Nanobody mutations against a DUF4214 domain from Paenibacillus flagellatus, and what each did to the predicted interface

The target is a DUF4214 domain-containing protein from the bacterium Paenibacillus flagellatus, and the sequence below may be just one domain of it. The binder is a nanobody (VHH) of 118 residues. The structures and binding effects discussed here all come from computation; none were measured in a lab.

Target sequence: MGMRIYETLQGLMRLEGEEFVAEAYRQLLDREADPVGMEHHLNLLCGGATKANIIIGLMLGAEAAVYYSQR

The site is mostly helical and greasy. Target residues I5, Y6, L9 and M13 line one part of it, and I55, I56, M59 and L60 another. Polar features sit around them: Q10, Q27, K51 and N53 on helices, and T50 in a loop. The backbone also offers hydrogen-bonding groups wherever a binder can reach them.

Starting nanobody: EVQLVESGGGLVQPGGSLRLSCAASGYTSSIIITGWYRQAPGKGREFVAAIFITGETYYADSVKGRFTISRDNSKNTVYLQMNSLRAEDTAVYYCAAFSKRDKSTAYWGQGTQVTVSS

Computed backbone of the complex, before any changes:
Amino acid sequence: MGMRIYETLQGLMRLEGEEFVAEAYRQLLDREADPVGMEHHLNLLCGGATKANIIIGLMLGAEAAVYYSQR
Amino acid sequence: EVQLVESGGGLVQPGGSLRLSCAASGYTSSIIITGWYRQAPGKGREFVAAIFITGETYYADSVKGRFTISRDNSKNTVYLQMNSLRAEDTAVYYCAAFSKRDKSTAYWGQGTQVTVSS
């Protein structure tokens, strides 16, 4: 996790709303957000979830996807 | 391959303090975020605090000003200092580490019980 991931996280945390969610999907999950995923996370942000909570939730979801892909 | 061990939980009176520790071992250099979640009986798991590899910290509104997350890189340990504890802080506290190496992976500790009661 050298300098690139450190700079990527700093850049990600400066974004807001839809731009933040879209970039989080790209940087953390290596894919585009689908419309359901985008709406879900925008609703969480409107409800008071932090950007850190969104990032952690996306990474937890990626672990679940990895788990199922190994079956 | 990251292992997390929480410690420091216990019984404390309202207004008291506890310090939780989360010791990490294994491929700790791949960790980009370490954080704390908690789960009270009958509730879902709730975000408490996180510290990013950048040093930036984030807190749930319910704990801001009372809890402080910190990291000691020489010990691969993240701490949660909990002050001014309230009954509603009663929960099992889980340490989580989020890693991006080839794929994003989350690791969880076993949890440590915090009980705030008179």

Residues are numbered sequentially along each chain as shown. In the starting model, binder CDR1 residues I32 and I33 cover target M59, I55 and I56. From CDR2, F52 sits against M13, A52 and I55, while I53 and T54 touch Y6 and Y58 touches M13 and A52. In CDR3, F98 rests on I56 and M59, K100 forms a salt bridge with D30, and A106 makes a backbone hydrogen bond to E63. The starting nanobody is the first "current lead", and each candidate is compared with whichever lead stands at that point.

The first candidate carried two CDR3 mutations, K100->L and A106->S. Predicted affinity was about unchanged, so the lead stayed as it was. In the lead, K100 pairs with target D30, and A106 contacts E63. Leucine cannot form that salt bridge, yet little was lost overall, perhaps because the bridge contributes only modestly. The candidate's own pose was too uncertain to show what replaced these contacts.

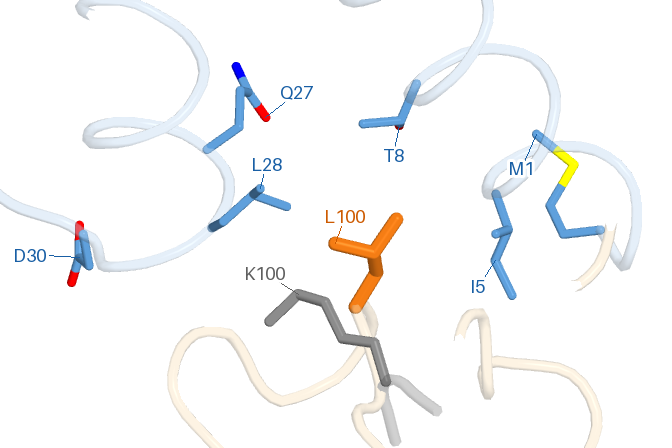
Close-up of K100->L on the binder, old side chain in gray and new one in orange, with target residues M1, I5, T8, Q27, L28 and D30 in blue. Each close-up shows one of several predicted models, with close polar atoms joined by dashes; some don't hold up in repeat predictions, and the text doesn't count them.

Next came a single CDR3 mutation, R101->L. It was predicted to diminish binding, and the lead was kept. R101 has no steady contact with the target, so there is no lost interaction to blame. The model did not settle on a reliable pose for L101 either, which leaves the contacts silent on the cause.

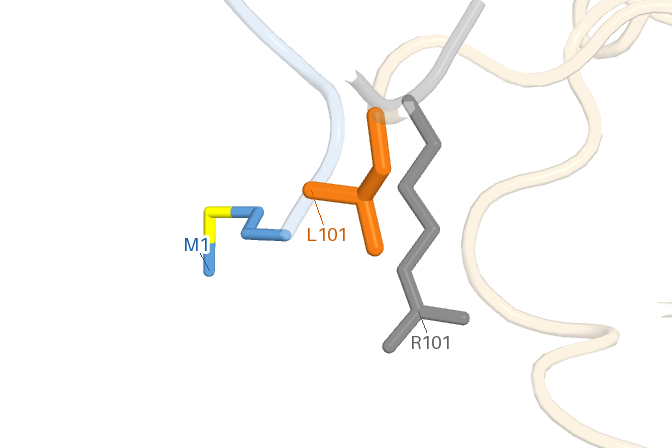
Close-up of R101->L on the binder, with target residue M1.

The third candidate paired I33->L in CDR1 with F98->I in CDR3. The calculation disfavored it, and the lead did not change. I33 covers target I55 and I56, while F98 covers I56 and M59. Both replacements are still greasy, so hydrophobicity alone does not seem to be enough here; side-chain shape may matter too. The two mutations were made together, so the loss can't be assigned to either.

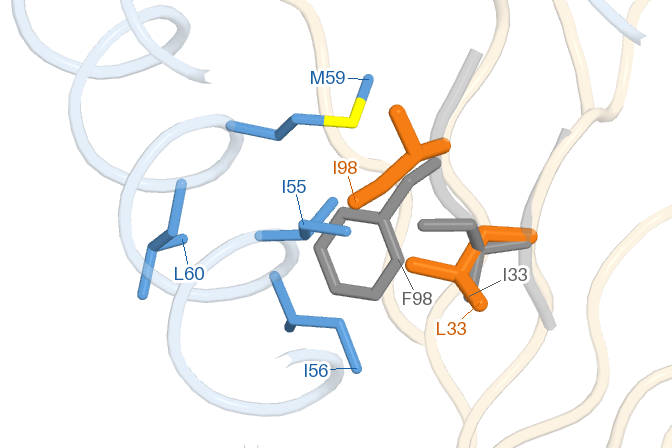
Close-up of F98->I and I33->L, with the variant laid onto the earlier design's pose and target residues I55, I56, M59 and L60 shown.

Position 98 changed again in the fourth candidate, this time as F98->D together with A106->N. Predicted affinity was lower, and the pair was dropped. F98 sits on target I56 and M59, and a charged aspartate is a poor match for such greasy neighbors, which probably hurt. A106 also had its E63 contact at stake, so its share of the loss remains open.

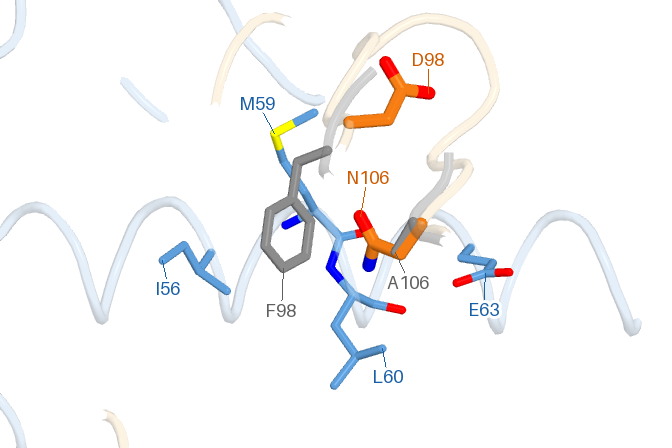
Close-up of A106->N and F98->D, with the variant laid onto the earlier design's pose and target residues I56, M59, L60 and E63 shown.

Then I53->M in CDR2 was combined with K103->R in CDR3. This candidate was predicted to bind less well than the current lead, which carried on unchanged. I53 packs against target Y6, and K103 lies along V66. Both mutations are conservative in character, one greasy for greasy and one positive for positive. No dependable pose came out of the model, so the reason is unclear.

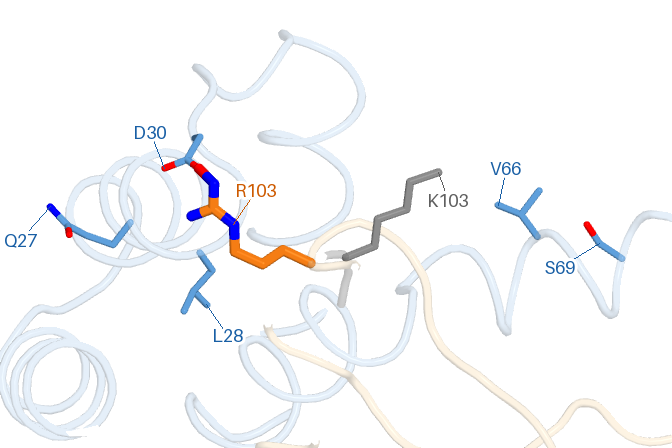
Close-up of K103->R on the binder, with target residues Q27, L28, D30, V66 and S69.

A106->H was tried by itself. The calculation scored it about level with the lead, and it was not carried forward. A106 had used its backbone to hydrogen-bond with target E63. H106 instead used its side chain to bond to the backbone of M59, and it also packed on L60. The whole pose shifted: I33 gained M59 and L60 but lost I56, and F47 lost N53. Gains and losses like these may simply have cancelled out.

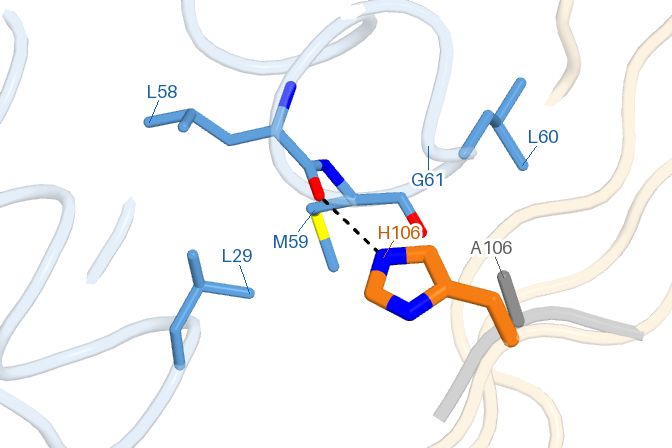
Close-up of A106->H, with the old binder laid onto the new pose and target residues L29, L58, M59, L60 and G61 shown.

The next candidate joined I32->M in CDR1 to A106->E in CDR3. Binding was predicted to weaken, so the lead was retained. I32 packs on target M59. A106 lies beside E63, and a glutamate there would put two negative charges near each other, a plausible source of trouble. The new pose was not reliable enough to confirm that, and the methionine may have contributed as well.

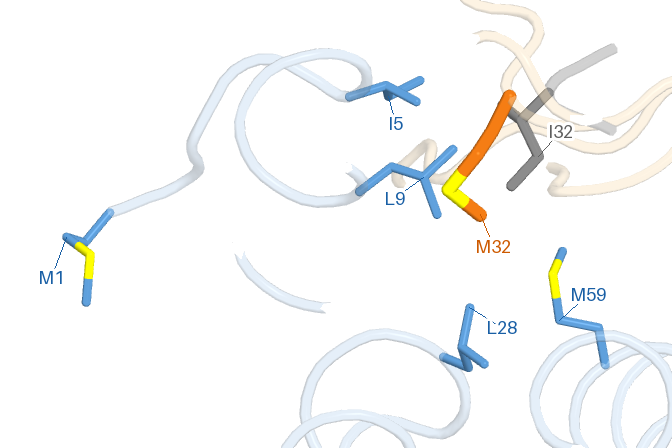
Close-up of I32->M on the binder, with target residues M1, I5, L9, L28 and M59.

Y58->D in CDR2 and T105->K in CDR3 were introduced together. This candidate was predicted to boost binding, and it became the current lead. Y58 had packed on target M13 and A52. D58 packs on T50 and A52, and its side chain hydrogen-bonds to the backbone of A52. K105 only grazes L60, much as T105 had grazed E63. The pose moved as well, with I53 reaching L9 while K100 lost its salt bridge to D30. The new hydrogen bond is a likely contributor, though the pair was never split.

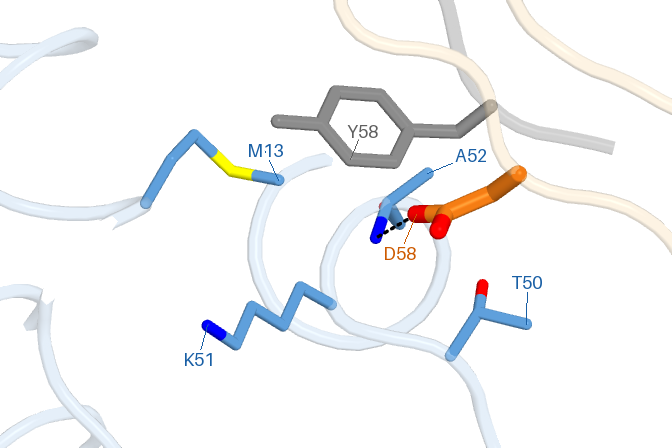
Close-up of Y58->D on the binder, with target residues M13, T50, K51 and A52.

From that new lead, I32->F and T54->S were tested as a pair. Predicted affinity fell, and the lead stood. I32 now packs on target I5, L9 and M59, and T54 packs on L9. Phenylalanine is greasy too but bulkier, so it may not fit a spot that isoleucine fills. Serine lacks threonine's methyl group, which could cost some packing. Either or both could be responsible.

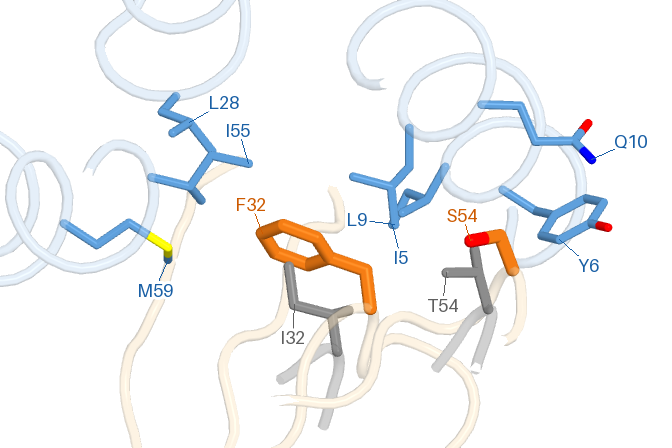
Close-up of I32->F and T54->S on the binder, with target residues I5, Y6, L9, Q10, L28, I55 and M59.

I53->L and D58->G, both in CDR2, made up the following candidate. It was predicted to diminish binding by a wide margin, and the lead was unaffected. I53 packs on target Y6 and L9, while D58 holds its hydrogen bond to the backbone of A52. Glycine has no side chain to make that bond, a reasonable explanation for at least part of the drop. How much the leucine added cannot be told from this pair.

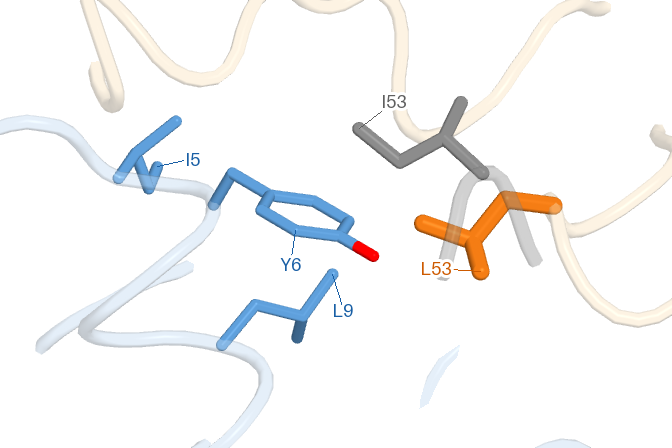
Close-up of I53->L on the binder, with target residues I5, Y6 and L9.

T54->S came back in the next candidate, now alongside Y59->F. The calculation disfavored this pair too, and the lead was kept. S54 packed on target Y6 where T54 had packed on L9, and I53 lost L9 as well. Position 59 only brushed T50 both before and after. D58 even gained a hydrogen bond to the backbone of K51, but that did not rescue the prediction. Reduced greasy contact around L9 may explain the result.

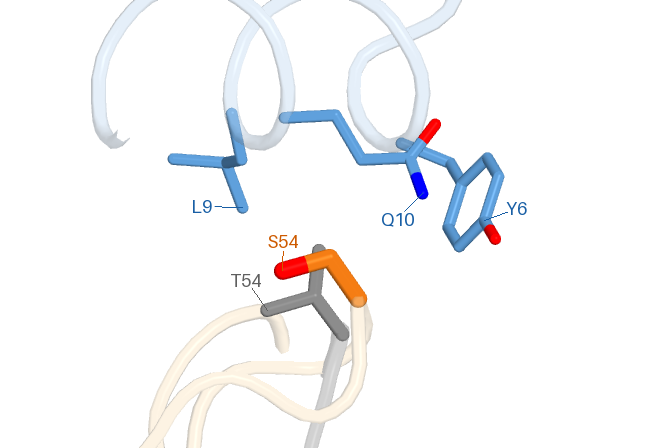
Close-up of T54->S on the binder, with target residues Y6, L9 and Q10.

S104->N in CDR3 was then tried alone. It left predicted affinity roughly where it was, so the lead was not replaced. S104 had only a slight contact with target E63, whereas N104 packed on M59. That looks like a better contact, but evidently not one worth much in this setting.

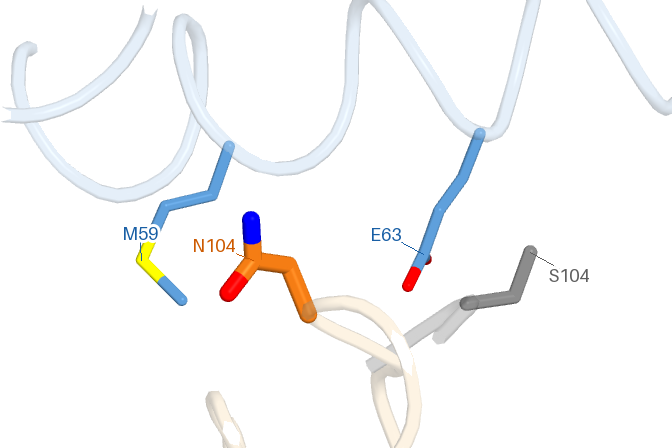
Close-up of S104->N, with the old binder laid onto the new pose and target residues M59 and E63 shown.

F52->N, a lone CDR2 mutation, followed. Predicted affinity was far lower, and the lead remained. F52 packs on target L9, M13, A52 and I55, the broadest greasy contact of any residue discussed so far. Asparagine is smaller and polar, so it probably cannot replace that packing.

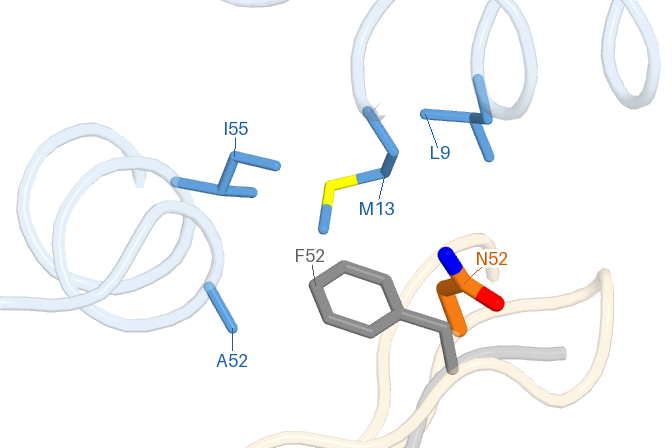
Close-up of F52->N on the binder, with target residues L9, M13, A52 and I55.

CDR1 was revisited with I33->R, again on its own. This was heavily disfavored by the calculation and was not carried forward. I33 sits on target I55 and I56, and a charged arginine is badly suited to two isoleucines. The model gave no trustworthy arrangement for the variant.

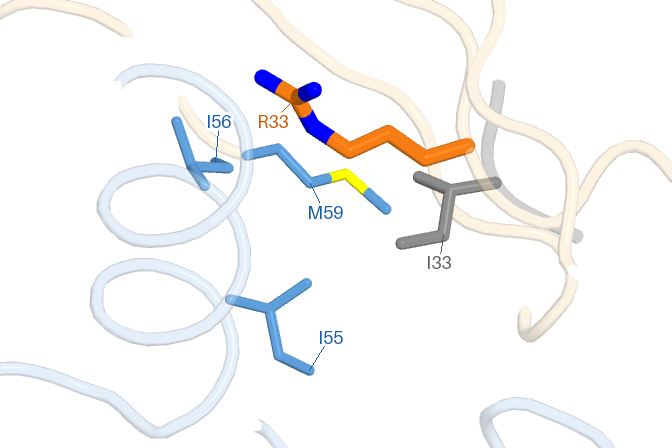
Close-up of I33->R on the binder, with target residues I55, I56 and M59.

E56->D, a single mutation in CDR2, kept the negative charge but shortened the side chain. It was predicted to boost binding greatly, and it became the new lead. Both E56 and D56 pack on target M13, so the direct contact hardly explains the change. The pose did shift, bringing T54 onto Q10 and letting D58 hydrogen-bond to the backbone of K51. The shorter acid may let CDR2 settle more closely, though that is only an inference.

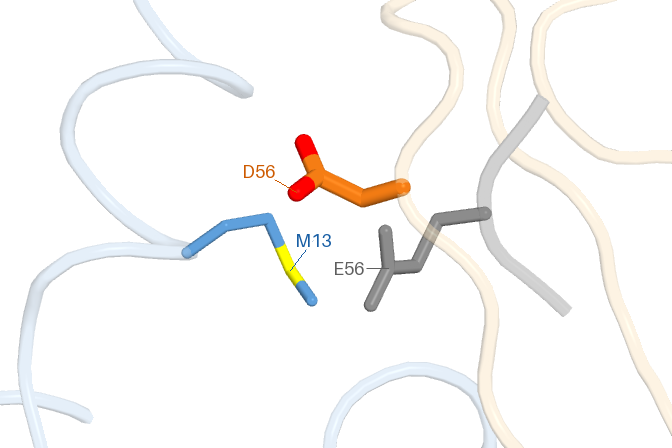
Close-up of E56->D on the binder, with target residue M13.

S30->A in CDR1 and F98->N in CDR3 came next, as a pair. Binding was predicted to be much weaker, and the lead held its place. Residue 30 has no steady target contact in either version. F98 had packed on target I56 and L60, while N98 packed on M59 and hydrogen-bonded to its backbone. Elsewhere, I32 and I53 both lost L9, and F52 lost M13. One added hydrogen bond apparently did not make up for the lost greasy packing.

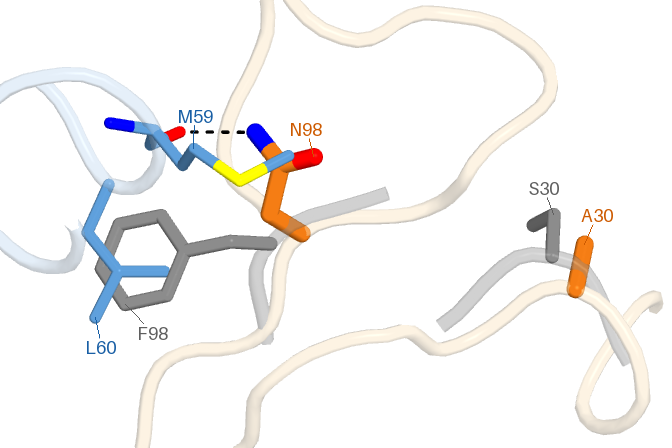
Close-up of F98->N and S30->A, with the old binder laid onto the new pose and target residues M59 and L60 shown.

S99->F put a large aromatic next to F98. This single mutation was predicted to diminish binding severely, and it was set aside. Both S99 and F99 make only a passing contact with target M59. The listed contacts therefore don't account for such a large drop.

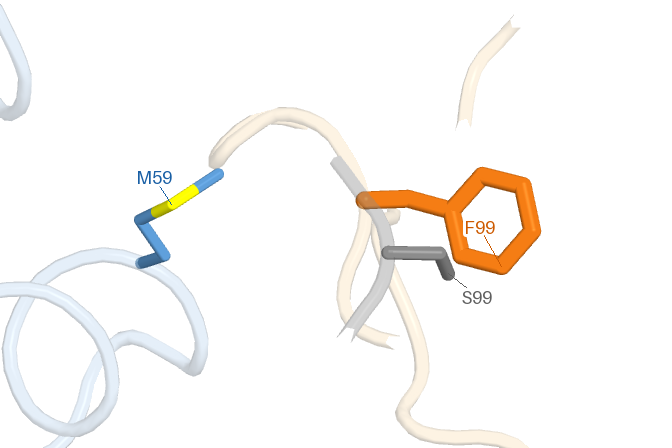
Close-up of S99->F on the binder, with target residue M59.

Two CDR3 mutations, D102->H and S104->N, were then made together. Predicted affinity was higher, and this candidate took over as the current lead. Residue 102 has no steady target contact before or after. S104 had packed on target M59; N104 keeps that packing and adds a side-chain hydrogen bond to the M59 backbone. I33 also regained I55, and K100 packed on I5. The hydrogen bond is a sensible partial explanation, but S104->N alone was neutral in an earlier lead, so H102 or the changed background may matter too.

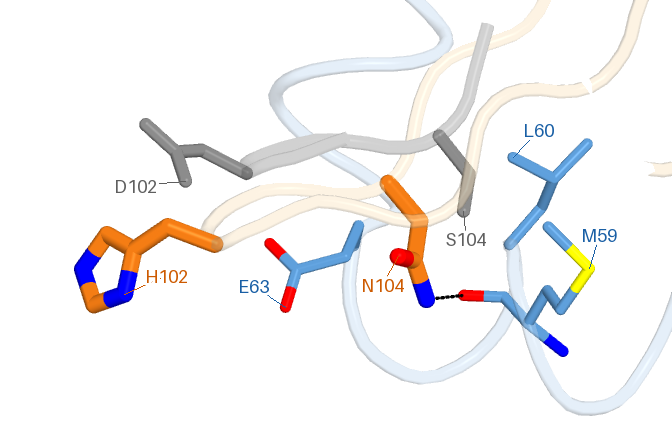
Close-up of S104->N and D102->H on the binder, with target residues M59, L60 and E63.

The last candidate combined F52->I and D58->N in CDR2. It was predicted to bind less well, so the lead was left in place. I52 packed on target L9 and M13 but gave up A52 and I55. N58 made more hydrogen bonds than D58, reaching T50 and the backbones of K51 and A52. The extra bonds did not compensate, perhaps because phenylalanine's packing was lost, or because aspartate's negative charge suits a spot near K51.

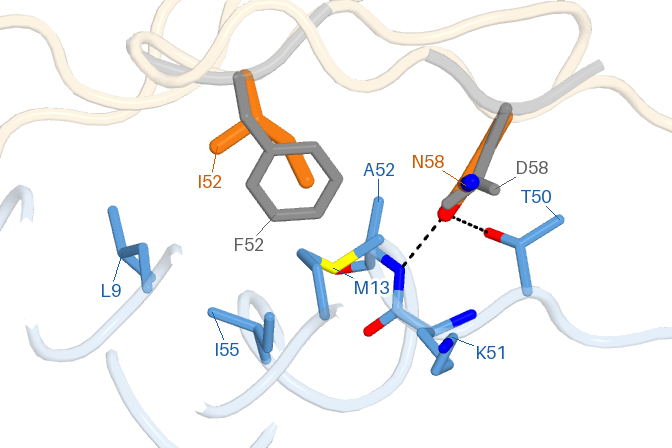
Close-up of D58->N and F52->I on the binder, with target residues L9, M13, T50, K51, A52 and I55.

That leaves the D102->H, S104->N candidate as the overall best. It also carries Y58->D, T105->K and E56->D, and its predicted affinity is far higher than that of the starting nanobody.

Final nanobody: EVQLVESGGGLVQPGGSLRLSCAASGYTSSIIITGWYRQAPGKGREFVAAIFITGDTDYADSVKGRFTISRDNSKNTVYLQMNSLRAEDTAVYYCAAFSKRHKNKAYWGQGTQVTVSS

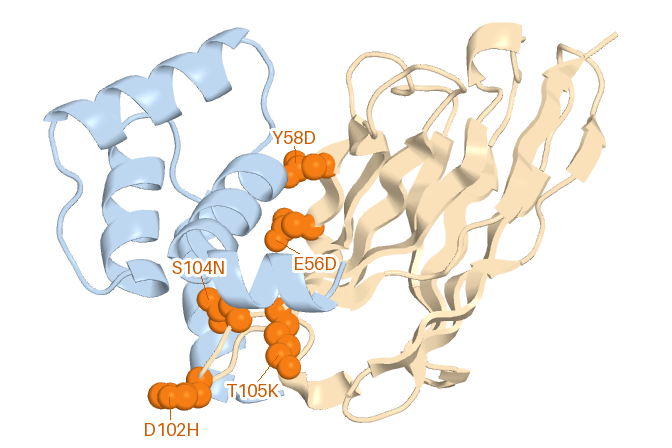
The whole final complex, with the target in pale blue, the binder in pale orange, and the side chains that differ from the start as orange spheres.

So what does this target want from a binder? The predictions favor a greasy core reaching across the helices. F52 is the clearest case: asparagine alone was very costly, and isoleucine was part of a losing pair. I33 should stay greasy, since arginine alone was strongly disfavored. F98 looks best left aromatic, as isoleucine, aspartate and asparagine all appeared in weaker candidates, though never alone. I32 and I53 also look best as isoleucine, with the same caution about paired mutations.

Around that core, the predictions favor small polar or acidic groups that reach the target's backbone. An aspartate at 58 does this near T50, K51 and A52, and glycine or asparagine there came with losses. Aspartate at 56 is the best-supported single gain. Asparagine at 104 can bond to the M59 backbone, but its benefit appeared only alongside H102. T54 is worth keeping, since both pairs containing serine there were weaker.

Some positions are more forgiving. A106 tolerated histidine, and also serine alongside K100->L. The K100 salt bridge to D30 seems dispensable, because a better candidate had already lost it. What to avoid is charge or polarity in the greasy core, and bulk at S99. Residues with little target contact still deserve care: R101->L and S99->F were both disfavored for reasons the contacts do not show.